# A helical minibinder against an Oceanospirillales dehydrogenase

The starting design is a 65-residue minibinder that lays two helices across a mostly helical surface of its target, a dehydrogenase from Oceanospirillales.

Target sequence, possibly one domain of the enzyme: MSDSSVASFQFHRQQLAEFAEKLPVALAEVVQEEQKNELVANLAAACEALDQDHANGWHLAQNWFFSFIGNHPQLTPIVPRDLLWFLGGDCLHFLSDEEIDQFQKVEDKMADDNLSWSDAKRQIFNH

Starting binder: SEEARQKRLKRIGYIIYKTKKLYRVVLDSLEESSDDERREVLERIAAQTLAQIQRYEAAYAAVAA

Predicted starting complex, target first:
Amino acid sequence: MSDSSVASFQFHRQQLAEFAEKLPVALAEVVQEEQKNELVANLAAACEALDQDHANGWHLAQNWFFSFIGNHPQLTPIVPRDLLWFLGGDCLHFLSDEEIDQFQKVEDKMADDNLSWSDAKRQIFNH
Amino acid sequence: SEEARQKRLKRIGYIIYKTKKLYRVVLDSLEESSDDERREVLERIAAQTLAQIQRYEAAYAAVAA
Repeated sequence: MSDSSVASFQFHRQQLAEFAEKLPVALAEVVQEEQKNELVANLAAACEALDQDHANGWHLAQNWFFSFIGNHPQLTPIVPRDLLWFLGGDCLHFLSDEEIDQFQKVEDKMADDNLSWSDAKRQIFNH
Repeated sequence: SEEARQKRLKRIGYIIYKTKKLYRVVLDSLEESSDDERREVLERIAAQTLAQIQRYEAAYAAVAA
């Protein structure tokens, strides 16, 4: 937890919450209702697990996003890139080499300059 | 090409790095946990994560050769 500072975790957790709120609308008339309900319910369960048991929740969320993009590649644009970096593991396959380099620089910038994720990202990606 | 090969090595290296950080989180959670059911879940995650690291390390070595 300390390597993912409280501020960094809070940012990505909020981003995940915002994605989860938009998911039912984004899936409307794109996938069948039963599949939509399953996707929504499983993501909600991963989020709850993340709040209760960080390691287990992280694992569940990582697997959820990997499967989501793998099974619904046309929906990839709705997934925040920052979140894929945060989740890590196999989710990094969906990022470009340039994005991976830039997100590593964001983490280095945060540590070096004691910046929030948002501020560091703005400096790295805005150039 | 050599440029393509170096990009693959760098990419695999980042994946290994991030996966090892997750592994450390899982190991720290195991160290703090006394609940048998939670420990069983974490041990499965740790084993899966370690196996993933080993597969990526083998892939790295294969590209580097």

Binder helix 1 points lysines and an arginine toward the target's acidic D97, D101 and E107, and covers its W58, W85, L92 and I100. Helix 2 meets target D53, N56, H59, D90 and H93. Every structure here is computed, and every binding outcome is inferred from those models rather than measured. Each trial mutates the best design so far, called the reference.

## Around the target's acidic patch

Trial 1 changes K to Q at position 7 and Y to L at position 14, and for predicted binding the pair is inconsequential. Either residue at 7 only grazes target D97. Binder Y14 lies against target I100, D101 and Q104 and hydrogen-bonds to D101, whereas leucine keeps only I100. Binder R38 also loses its packing against target D53. The contacts do not explain why these losses cost so little, and the starting design remains the reference.

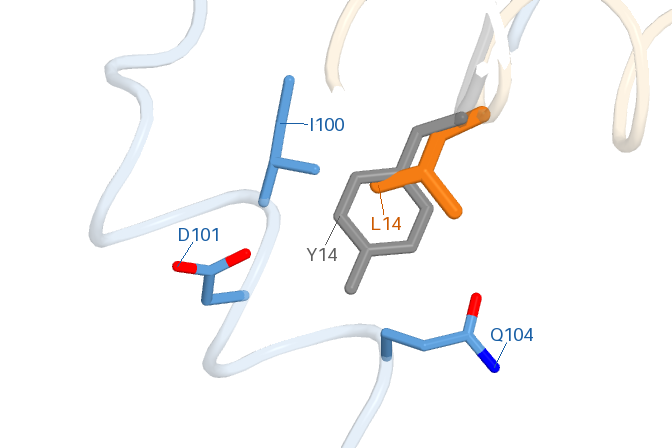
Y to L at position 14 beside target I100, D101 and Q104, with the old side chain gray, the new orange and target residues blue. Only one of the repeated predictions is pictured each time, with dashes for its possible hydrogen bonds; only those that persist from model to model count as bonds in the text.

In trial 2, Y to L at position 56 basically moves predicted binding nowhere. The helix 2 tyrosine hydrogen-bonds to target D90 and H93. Leucine, whose placement is uncertain, has no hydroxyl to make those bonds, so they appear dispensable. The reference stays.

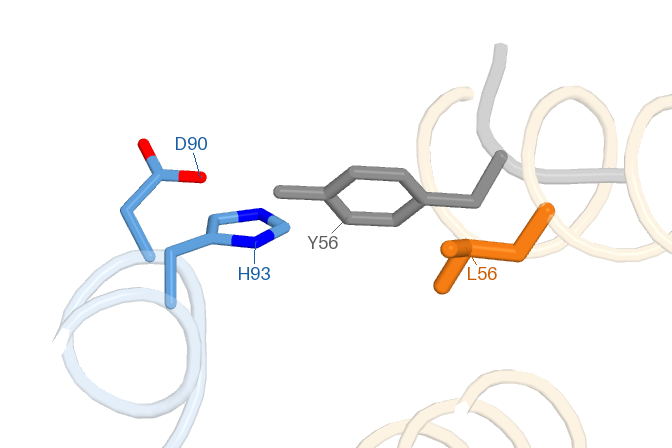
Y to L at position 56, with target D90 and H93.

In trial 3, the variant with K to F at position 18 is modelled to bind about as favorably as the reference. Lysine forms a salt bridge with target E107, bonds to the backbone of W85, and rests against W85 and L92. Phenylalanine gives up the polar links and sits against target W85, G88 and L92. Nearby binder residues gain packing but lose hydrogen bonds to target H93 and D101. Gains and losses plausibly cancel, and K18 stays.

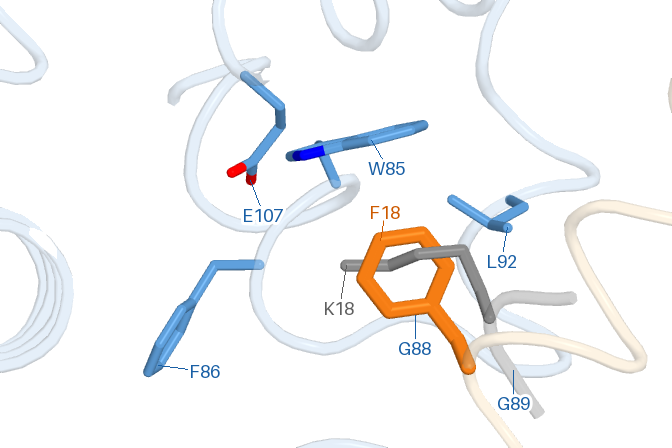
K to F at position 18, with target W85, G88, L92 and E107.

Trial 4, K to R at position 10, is neutral for predicted binding. Lysine pairs with target D101. Arginine preserves the positive charge, which may suffice, although the model cannot place it reliably. The mutation is not kept.

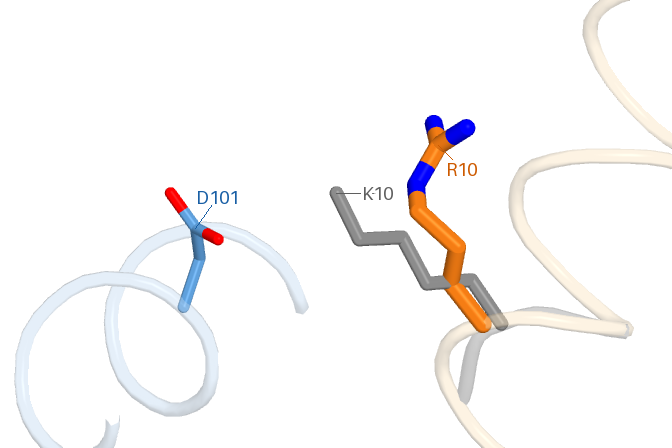
K to R at position 10, with target D101.

## The target surface from D53 to H59

Trial 5 combines K to E at position 7 with V to T at position 41, and predicted affinity drops. Binder K7 and V41 only brush target D97 and N56, respectively, and neither replacement has a well-defined placement. Glutamate might be repelled by the acidic patch, but the two effects cannot be separated. Both mutations are discarded.

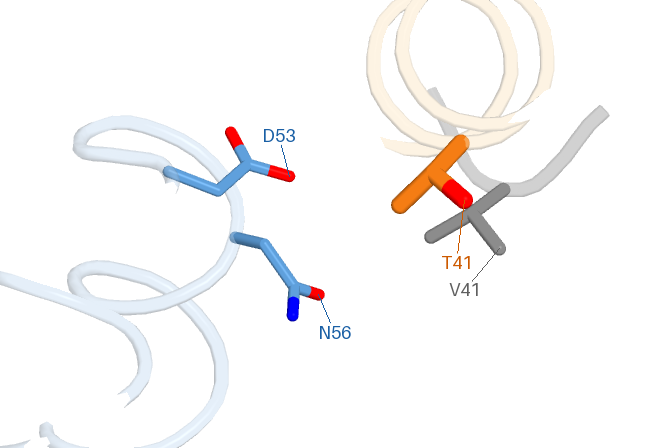
V to T at position 41, with target D53 and N56.

Trial 6 changes L to F at position 22 and Q to E at position 48, and for predicted binding the pair is highly beneficial. On helix 1, leucine touches only target W58, while phenylalanine reaches both W58 and H59. Its broad ring plausibly fits these aromatic neighbors better. On helix 2, Q48 hydrogen-bonds to target H59, which E48 scarcely reaches in this model. This trial alone cannot divide the credit, and both mutations enter the reference.

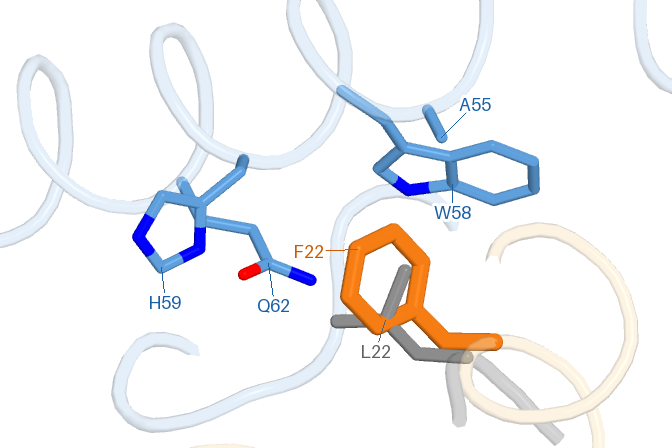
L to F at position 22, with target A55, W58, H59 and Q62.

In trial 7, R to Q at position 38 pushes predicted binding upward. Arginine forms a salt bridge with D53 in a target loop. Glutamine still lies against that aspartate but offers a neutral hydrogen bond. A shorter, uncharged side chain may cost less to immobilize and remove from water, so a salt bridge need not be the better option. Q38 is carried forward.

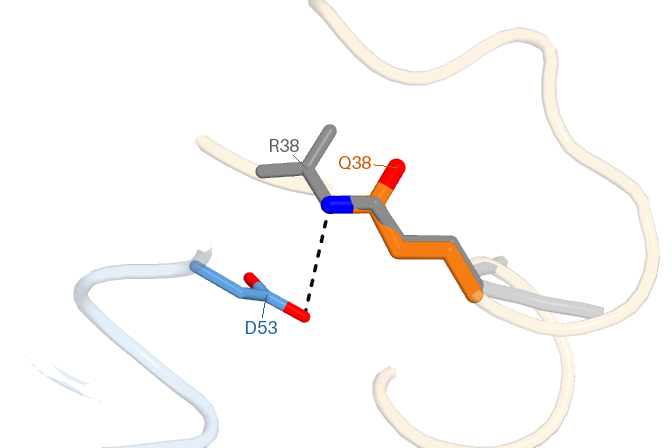
R to Q at position 38, with target D53.

## Around the target loop at L95

In trial 8, the variant with R to Y at position 11 is modelled to bind far less favorably than the reference. Arginine hydrogen-bonds to the backbone of target L92 and L95, pairs with D97 and leans on I100. Tyrosine merely rests against D97 and I100. The site seems to need arginine's combination of charge and several hydrogen-bond donors, and R11 stays.

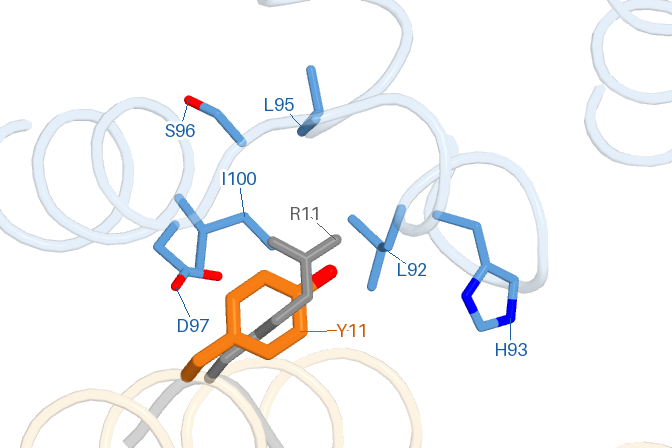
R to Y at position 11, with target L92, L95, D97 and I100.

Trial 9, R to K at position 11 with K to R at position 18, is strongly unfavorable for predicted binding. K11 keeps the backbone bond to target L95 but loses the L92 bond and the D97 salt bridge. R18 retains lysine's contacts and adds a backbone bond to target F86. Elsewhere, binder V25 and Y56 lose packing against target A55 and H93, respectively. Trial 8 makes position 11 the likelier cause, though neither mutation is isolated. Conserving charge is evidently not enough, and both are dropped.

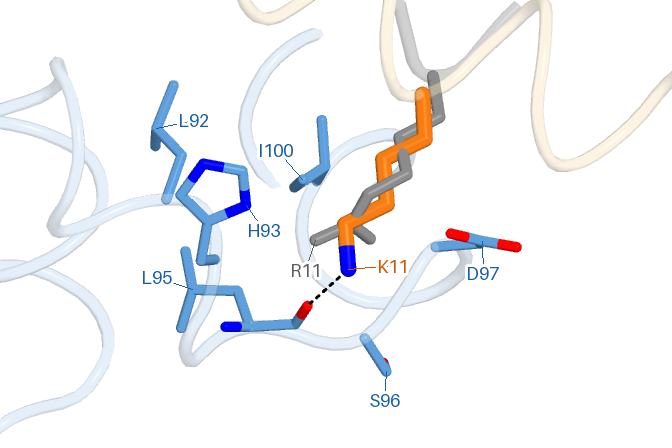
R to K at position 11, with target L92, L95, D97 and I100.

With Y to P at position 56 in trial 10, predicted affinity is neither gained nor lost. Tyrosine now touches and hydrogen-bonds to target H93. Proline makes no lasting contact, while binder K18 gains packing against target F86. Proline usually disrupts helices, so its tolerance suggests, like trial 2, that this position contributes little. The reference keeps Y56.

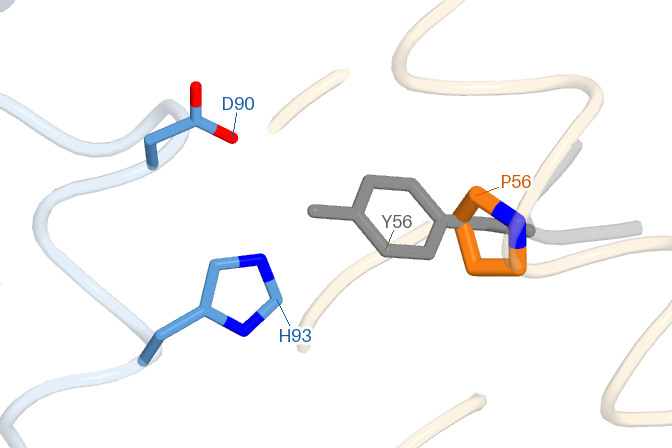
Y to P at position 56, with target D90 and H93.

## Opposite target A55 and N56

Trial 11 changes V to G at position 25, which is very harmful for predicted binding. Valine nestles against target A55 and W58. Glycine, whose placement is uncertain, has no side chain to fill that space and may also loosen helix 1. V25 stays.

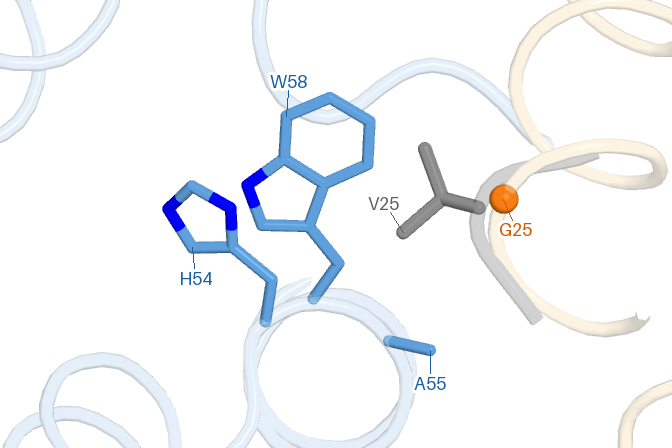
V to G at position 25, with target H54, A55 and W58.

In trial 12, V to N at position 41 pushes predicted binding upward. Valine hardly reaches target N56, whereas asparagine hydrogen-bonds to it. An amide can both donate and accept hydrogen bonds, which probably makes it a better partner for the target's own amide. N41 joins the reference.

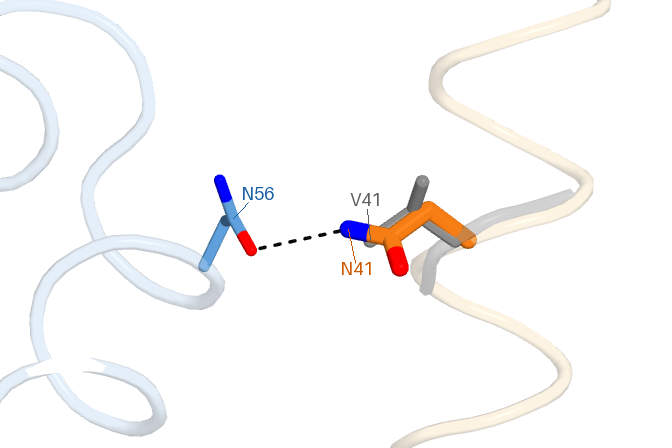
V to N at position 41, with target N56.

## The binder's outer surface and the approach to target H59

In trial 13, the variant with K to R at position 20 and A to E at position 59 is modelled to bind about as favorably as the reference. Neither binder position has a persistent target contact before or after, which probably explains the tolerance. Neither mutation is kept.

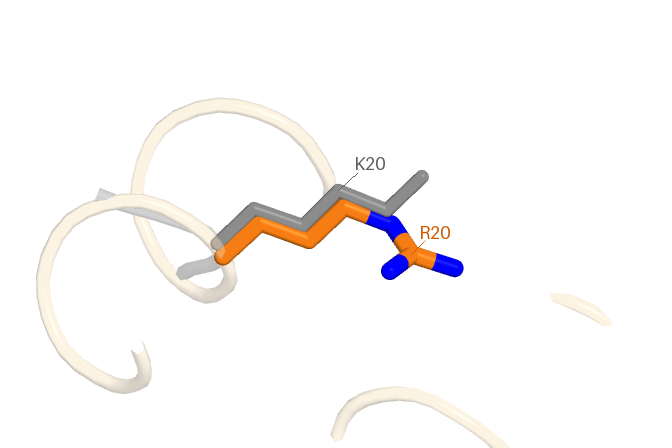
K to R at position 20, with no target residue close enough to draw.

Trial 14, S to A at position 29, is neutral for predicted binding. Both small side chains just skim target A55, so the serine hydroxyl appears to add little. The reference is unchanged.

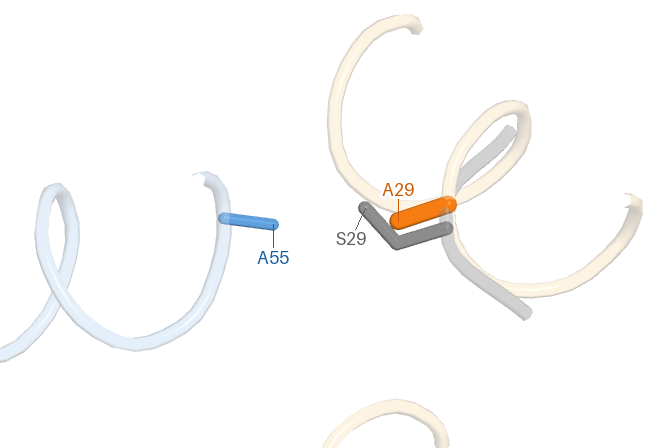
S to A at position 29, with target A55.

With R to Q at position 44 in trial 15, predicted affinity is neither gained nor lost. Arginine only grazes target H59, and glutamine finds no regular partner. The same substitution helps at position 38, but there the amide makes a hydrogen bond. R44 stays.

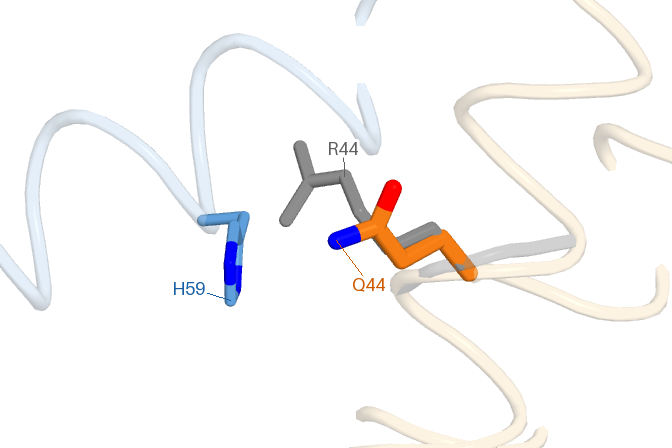
R to Q at position 44, with target H59.

Trial 16 changes F to L at position 22 and R to H at position 44, and for predicted binding the pair is harmful. Leucine keeps target W58 but loses H59, and binder H44 makes no stable contact. Binder K18 gains packing against target G88, apparently without making up the difference. Since position 44 tolerates glutamine, the missing phenyl ring is the likelier cause. Both mutations are dropped.

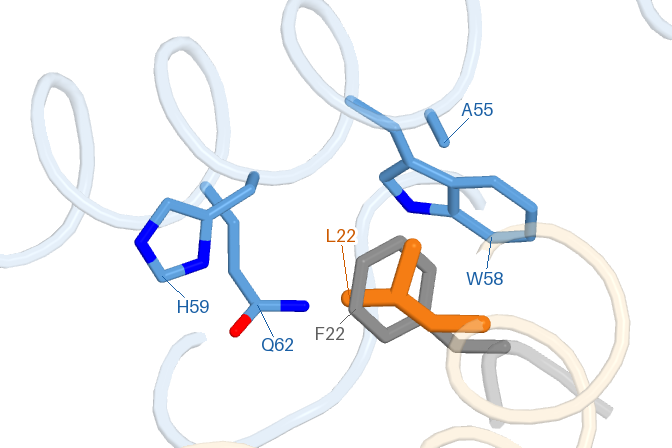
F to L at position 22, with target A55, W58, H59 and Q62.

In trial 17, F to M at position 22 pushes predicted binding sharply downward. Methionine likewise touches target W58 without H59, and binder Y14 loses packing against target D101. This single mutation suggests that a flexible hydrophobic chain cannot replace a ring spanning both aromatic residues. F22 stays.

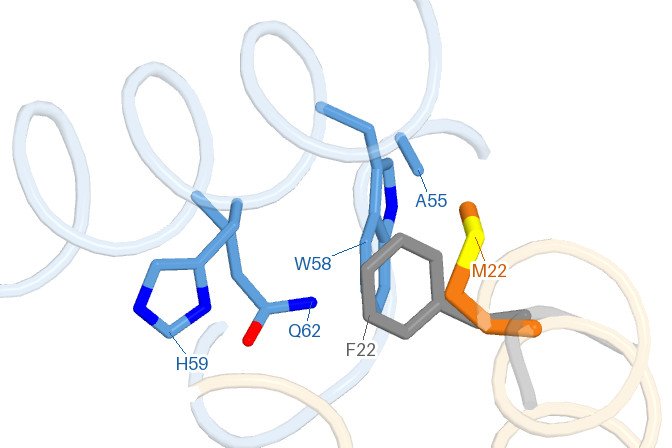
F to M at position 22, with target A55, W58, H59 and Q62.

## The whole interface

The best design is the reference from trial 12, predicted to bind far better than the start, with a confidently modelled interface. It carries L to F at position 22, R to Q at position 38, V to N at position 41 and Q to E at position 48.

Final binder: SEEARQKRLKRIGYIIYKTKKFYRVVLDSLEESSDDEQRENLERIAAETLAQIQRYEAAYAAVAA

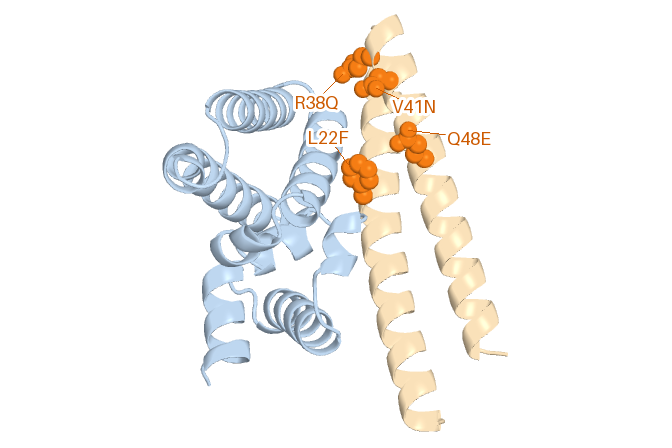
The final complex, with the target pale blue, the binder pale orange and the mutated side chains as orange spheres.

On binder helix 1, the predictions favor arginine at 11 to engage target D97 and the nearby backbone, phenylalanine at 22 across target W58 and H59, and valine at 25 against target A55 and W58. Binder lysines 10, 18 and 21 complement target D101 and E107, although 10 and 18 each tolerate a substitute and 21 is untested.

On helix 2, the predictions favor neutral amides, with glutamine at 38 for target D53 and asparagine at 41 for target N56. Binder E48 hydrogen-bonds to target H59 in the final model, but its own contribution is unknown. Binder positions 14, 20, 29, 44, 56 and 59 appear more permissive. The models argue against replacing the arginine at 11, trading the ring at 22 for a nonaromatic chain, or removing the side chain at 25.